User: The target is a BON domain-containing protein from Legionellales. The site is a largely helical surface where greasy side chains lie among charged ones, so a binder has to cover the former without stranding the latter. What should a helical minibinder put against it?

The target sequence is MYLKLNNYQLAGQINQAIYKDKLFKCKTCSIDVAVFNRDVLMVGSVPSHEMRKEAVERVDAVQGKRKFYNQLRVADGREDPILDSWITGNIRSKIIGDSSIDPRAFKIVTSNQVVYIMGDVRKEQAKTVILFARETKDVRRVVKLLRYYKYTAKL

The starting binder is MDDDDEDREEDKLAEIYEIFKEFFKSVRNKLKKIGNPEEKFYALKEAIDKFMPFLDLFLRLLR

Modelled complex:
Amino acid sequence: MYLKLNNYQLAGQINQAIYKDKLFKCKTCSIDVAVFNRDVLMVGSVPSHEMRKEAVERVDAVQGKRKFYNQLRVADGREDPILDSWITGNIRSKIIGDSSIDPRAFKIVTSNQVVYIMGDVRKEQAKTVILFARETKDVRRVVKLLRYYKYTAKL
Amino acid sequence: MDDDDEDREEDKLAEIYEIFKEFFKSVRNKLKKIGNPEEKFYALKEAIDKFMPFLDLFLRLLR
């Protein structure tokens, strides 16, 4: 029964697992999940290590993931989602303006001014996208969650 | 004009639309969490200030 889930189905199952009760609906909780080619990224913050551990356990229980990147923080909730969304939008805009980059090969997520770059890509495209992220104002750090491939003739 | 070029231009416009949708979704979600009217006003002002640079990018894509 290990049918491949599309990204929406996998994201939906993960969100159901995290939010099956009210534990993570707290005022100081902020959890966002991104799925790209069945890789799962969890970002945001929760108020305690115990809650972070519980969130990880809930995500680990969901089947169909390739890789799970846990970037959830234990923090006081100093996030600025408008700024984070602006950072993401700025980077995505530069990607779509560059004809050498396939925008569908990347997923860009920003949390607490940290940019996470997901993608199944060639190194040349990755270099350019990483540069776009690093040059964007108010970015604290860039985290690369990339799989590199050499081109292969279609078989 | 090549059909692939026209498809790429439409893809760019669709992606810009998605960027705007996600940005304003973030604005809406932040405003929902703010109870203080003064703080809500400053969050809205920040959103407007951040949105204006996207218009410049959008215009460049249309030229």

Model: At the start, the binder's first helix lays I16, I19, F23 and V27 along the target from I96 to I82. Its second helix meets target W86 through K50 and F54, and continues toward S93 and I96. Every structure and effect described here comes from computational prediction, not measurement. Each round is compared with the parent sequence, the best design up to that point.

User: What does I19→L do?

Model: It ranks worse, and the parent sequence stays. Binder I19 rests against target G89 and R92, whereas the leucine variant has no reliable placement on the target. Glycine leaves a shallow patch on a helix, and the branching of isoleucine may suit it better.

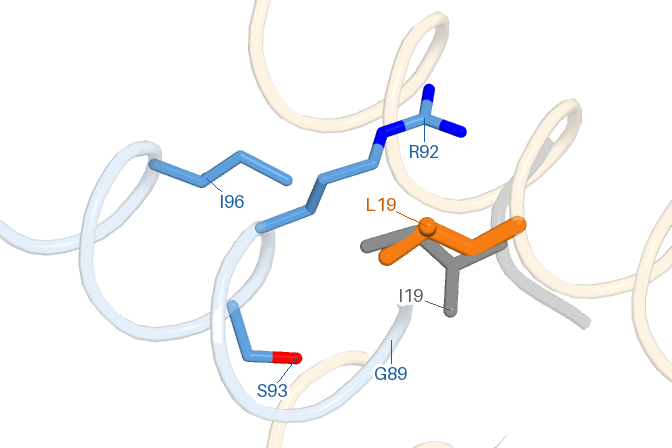
I19→L is shown near target G89, R92, S93 and I96, with the old side chain gray, the new one orange and target residues blue. Dashes in these pictures mark polar contacts in a single prediction; a bond that most other predictions lack is treated as absent in the text.

User: And P53→E, in the second helix?

Model: This mutation is computed to be favorable and enters the parent sequence. The proline makes no consistent target contact, but glutamate lies against target W86. Binder F58 also reaches target S93, while binder K50 loses target L83. Removing a proline may regularize the helix, so the benefit could come from the backbone as well as the new contact.

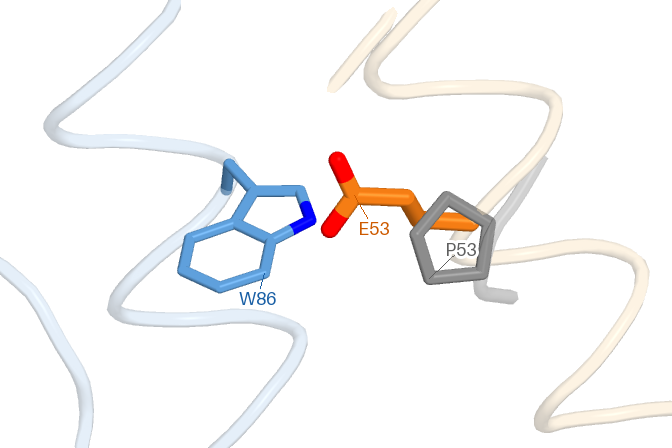
P53→E is shown beside target W86.

User: What about F23→Y/K50→F?

Model: The pair is predicted to be severely damaging and is dropped. In the parent sequence, binder F23 covers target I82 and S85, and binder K50 lies on target W86. With both changed, no dependable complex emerges, and this round cannot say which mutation is responsible.

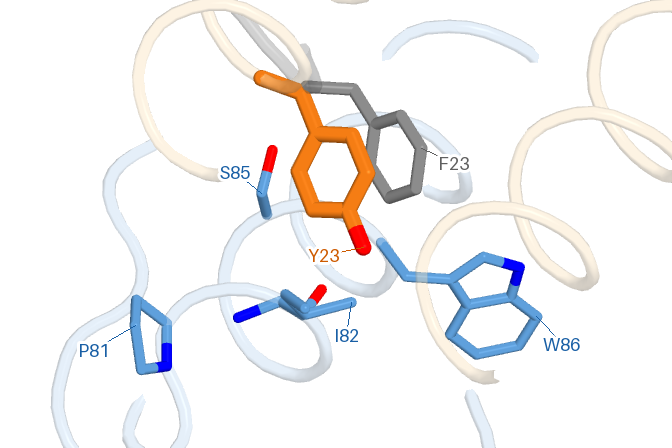
F23→Y, with the variant laid onto the earlier design's pose, is shown near target P81, I82, S85 and W86.

User: How does S26→A fare?

Model: It is expected to enhance affinity and is kept. The serine only grazes target P81 and S85, while alanine settles against P81. A methyl group is a plausible partner for the nonpolar proline ring, and alanine also favors a helix.

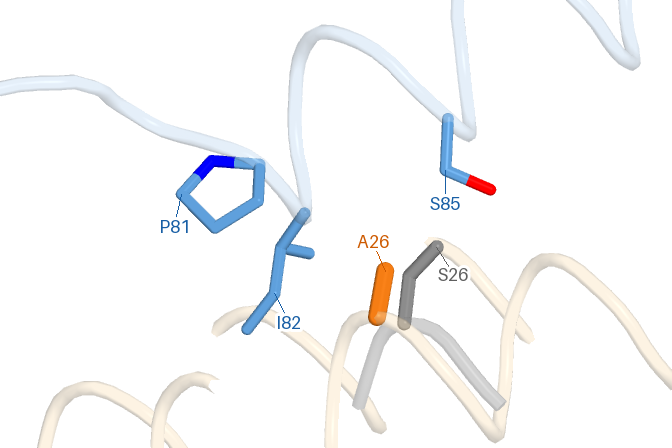
S26→A is shown near target P81, I82 and S85.

User: What happens with I19→D/E22→R?

Model: The variant ranks far worse and is discarded. Binder I19 had covered target G89 and R92, with binder E22 just brushing S85 and R92; now the binding mode is uncertain. Aspartate would put a charge on a nonpolar patch, and arginine could repel target R92. Either may contribute.

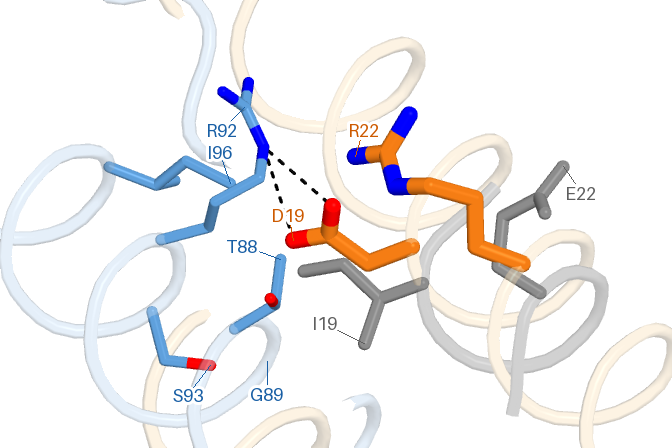
I19→D/E22→R is shown near target T88, G89, R92, S93 and I96.

User: And K12→A/L61→F?

Model: Together they are computed to be unfavorable, so neither is kept. Binder position 12 hardly meets target I96 as either residue. At 61, leucine contacts target S93 and I96, but phenylalanine moves to G97. Elsewhere, binder K50 and L57 gain contacts with target W86 and N90, and binder K33 loses a hydrogen bond to the target C29 backbone. The ring may be too bulky, though its effect is not isolated.

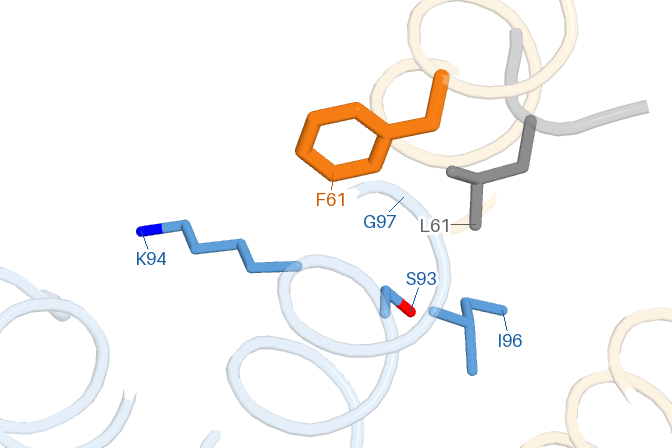
L61→F is shown near target S93, K94, I96 and G97.

User: What does E18→A/A26→R give?

Model: This design is predicted to bind worse, leaving the parent sequence unchanged. Binder position 18 stays at the fringe of target R92. R26 forms a salt bridge with target D32 and touches S85, but alanine's contact with P81 disappears, as does binder K33's bond to target C29. An exposed salt bridge may not repay those losses, and removing an acid near R92 could also cost something.

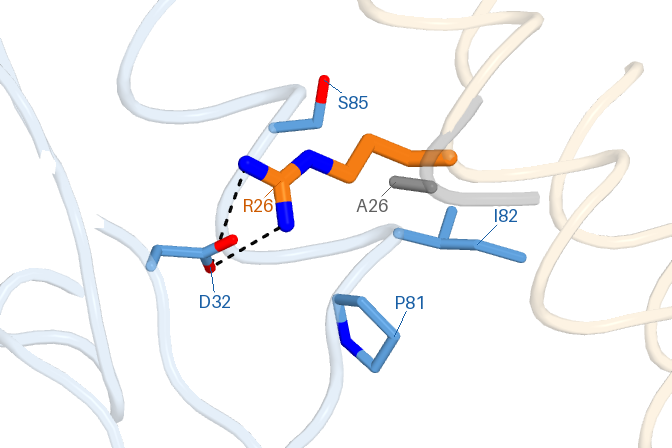
A26→R is shown near target D32, P81, I82 and S85.

User: What about F23→Y alone?

Model: It ranks worse and is set aside. Binder F23 contacts target I82 and hydrogen-bonds with S85 through the backbone. Tyrosine lies against I82, S85 and W86 without that bond. Binder K12 gains target I96, but binder E46 leaves target I82 and D80, and binder K33 loses target C29. Accommodating the hydroxyl may shift the binder, which could also have played a part in F23→Y/K50→F.

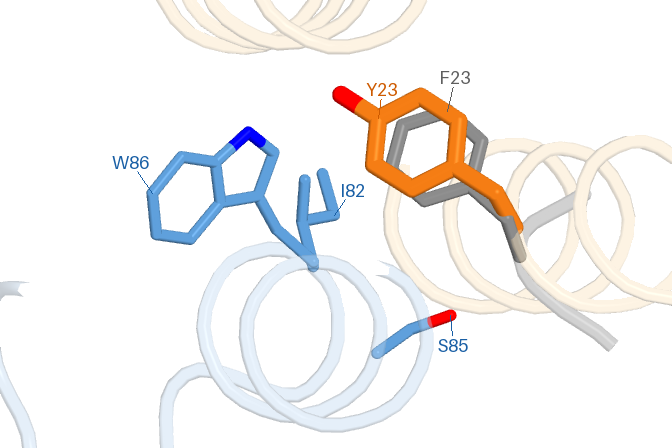
F23→Y is shown near target I82, S85 and W86.

User: How about E15→V/F54→L?

Model: The combination is predicted to be advantageous, and both mutations join the parent sequence. V15 keeps the contact with target I96 but gives up the salt bridge to R92, which binder E18 takes over. L54 covers target W86 and G89 as phenylalanine did. Binder L57 gains target N90, while binder K33's bond to target C29 goes. Valine plausibly suits the greasy I96, and leucine may let the second helix sit closer, but the credit cannot be divided.

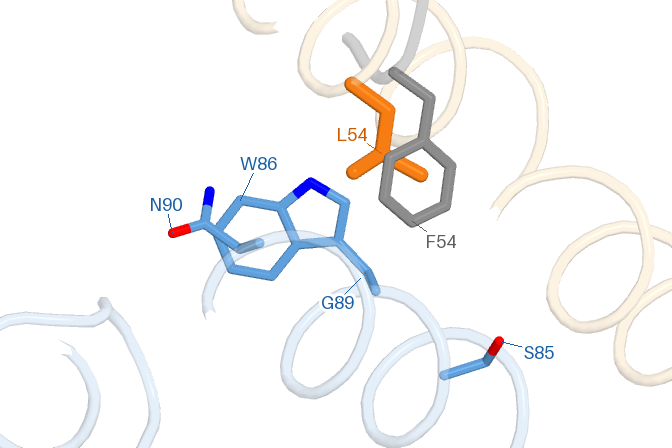
F54→L is shown near target S85, W86, G89 and N90.

User: And K50→M/L57→I?

Model: These are expected to reduce affinity sharply and are not retained. Binder K50 had lain on target W86, near the like-charged K137, and binder L57 on target N90 and S93. The variant has no well-defined position on the target. Methionine removes a charge and isoleucine adds branching next to the backbone; either could upset the fit.

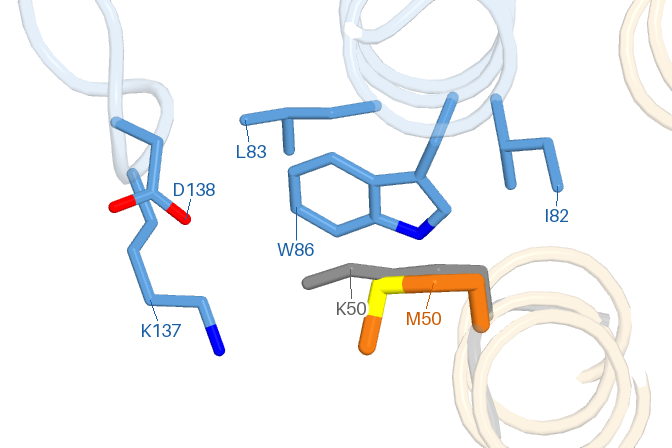
K50→M, with the variant laid onto the earlier design's pose, is shown near target I82, L83, W86, K137 and D138.

User: What comes of D4→K/I19→L?

Model: The result ranks far worse, so the parent sequence stands. Binder position 4 has no lasting target contact either way, and L19 still meets target G89 and R92. Binder D11 gains a contact with target R104, but binder E18 loses its bridge to R92, and binder F23 loses W86 and its backbone bond with S85. Given the earlier I19→L result, leucine may be disturbing its neighbors, although D4→K could contribute.

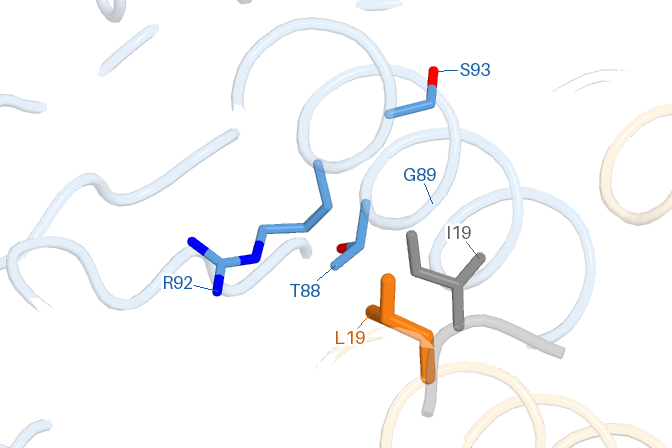
I19→L is shown near target T88, G89, R92 and S93.

User: What about R8→A/A26→L?

Model: That pair is computed to be strongly unfavorable and is dropped. Binder R8 had only skimmed target S99 and I101, and binder A26 sat on target P81. The variant cannot be placed with confidence. Both larger residues tried in place of A26 appear in poorer designs, suggesting limited room, but each comes with a second mutation, and losing R8 may matter.

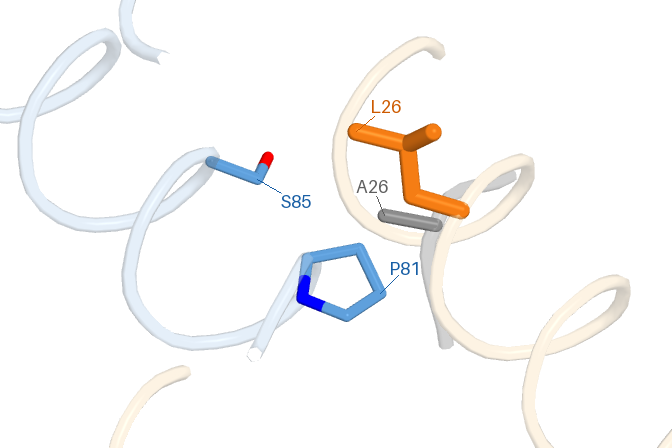
A26→L is shown near target P81 and S85.

User: And K50→L by itself?

Model: It is predicted to be highly damaging and is rejected. Lysine's contact with target W86 gives way to an unresolved binding mode, even though leucine would remove any repulsion from target K137. All three designs with a hydrophobic replacement here lose a clear placement. The site may need lysine's slender chain along the tryptophan, with its charged tip free to reach water or a polar partner.

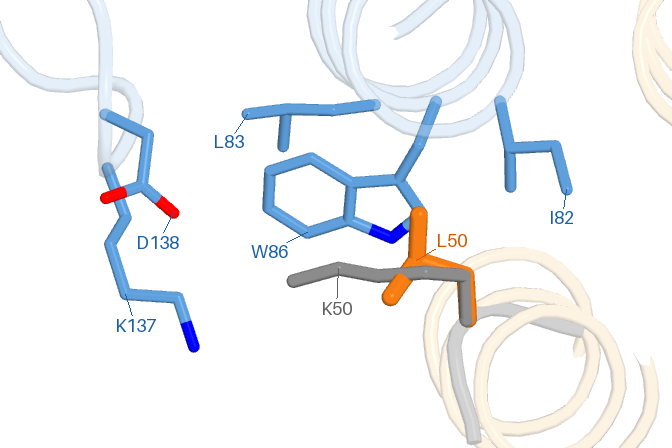
K50→L, with the variant laid onto the earlier design's pose, is shown near target I82, L83, W86, K137 and D138.

User: What does D11→L/N29→K do?

Model: The design is predicted to bind better and becomes the parent sequence. Binder position 11 trades a salt bridge with target R104 for nonpolar contact with P103 and R104. K29 forms a salt bridge with target E79, where asparagine had no regular partner, and binder R8 settles onto target S99. Both mutations make new contacts, so either may account for the gain.

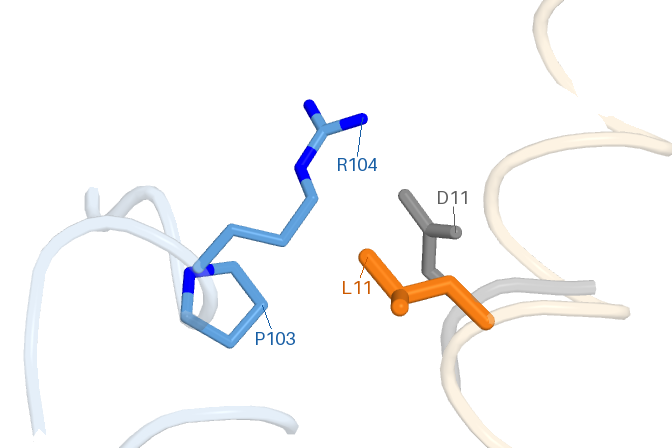
D11→L is shown near target P103 and R104.

User: How does D5→K/V27→T compare?

Model: It is predicted to be tolerated, ranking about the same, and the parent sequence is retained. Binder position 5 makes no stable target contact before or after. Threonine has nearly the shape of valine and keeps the contact with target I82, which may explain the neutral result. Binder F23's backbone bond with target S85 disappears at no evident cost.

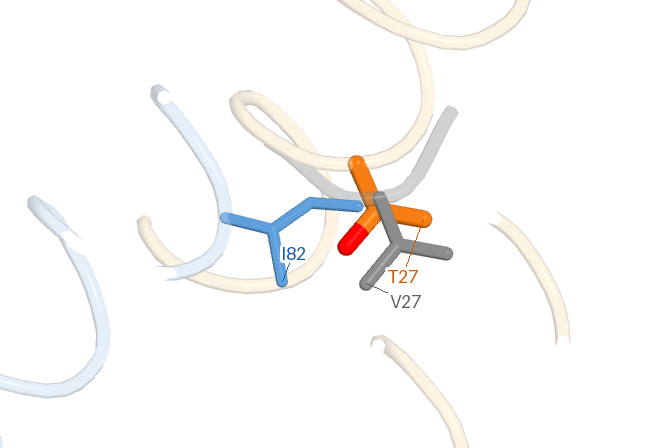
V27→T is shown beside target I82.

User: And L57→M/L61→V?

Model: This variant ranks better, and both mutations are carried forward. M57 keeps target N90 and S93 and extends to K94. V61 keeps target I96 and exchanges S93 for G97, while binder R8 gains target P103. A flexible methionine and a compact valine may share this stretch better than two leucines, though neither is tried alone.

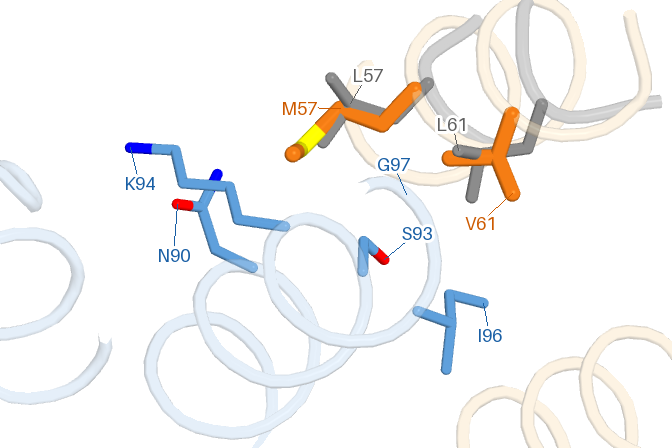
L57→M/L61→V is shown near target N90, S93, K94, I96 and G97.

User: Which design is best overall?

Model: The one carrying D11→L/E15→V/S26→A/N29→K/P53→E/F54→L/L57→M/L61→V. It ranks far better than the start, and its interface is predicted with confidence.

Its sequence is MDDDDEDREELKLAVIYEIFKEFFKAVRKKLKKIGNPEEKFYALKEAIDKFMELLDMFLRVLR

In this complex, binder R8 hydrogen-bonds to the backbone of target I95, I96, D98 and I101, and binder E53 hydrogen-bonds to target W86. The bridge from binder K29 to target E79 is no longer among the contacts, so its value is uncertain.

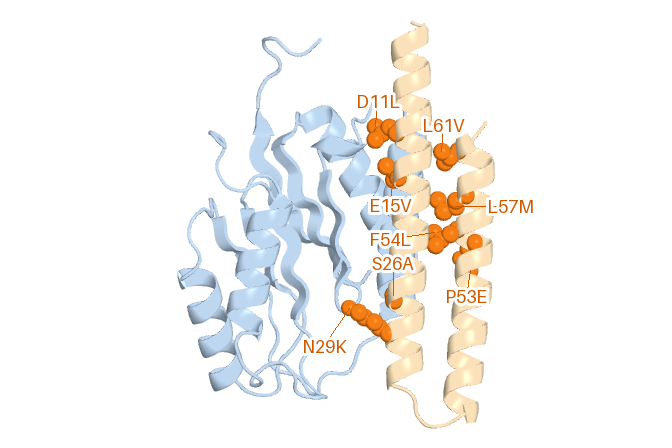
The whole final complex is shown with the target pale blue, the binder pale orange and the side chains that differ from the start as orange spheres.

User: So what does this target want from a binder?

Model: The predictions favor closely fitted, mostly nonpolar cover along the target from P81 to G97. On the binder's first helix, that means a small alanine at 26 against P81, phenylalanine at 23 over I82, S85 and W86, and isoleucine at 19 over G89 and R92. Valine or threonine at 27 serves beside I82. Around target W86, they favor binder K50 and E53, with L54 alongside.

Further along, the best design uses binder M57 across target N90, S93 and K94, binder V15, I16 and V61 around target I96, and binder L11 on target P103 and R104. Binder E18 pairs with target R92, and binder R8 holds the target backbone. Several of these residues arrive in pairs, so their individual worth is less certain.

The predictions argue most directly against leucine at binder position 19, tyrosine at 23, leucine at 50 and proline at 53. More tentatively, they disfavor a charge at 19, other hydrophobic residues at 50, and bulk at 26 or 61. Shape appears to count for more here than simply adding grease or salt bridges.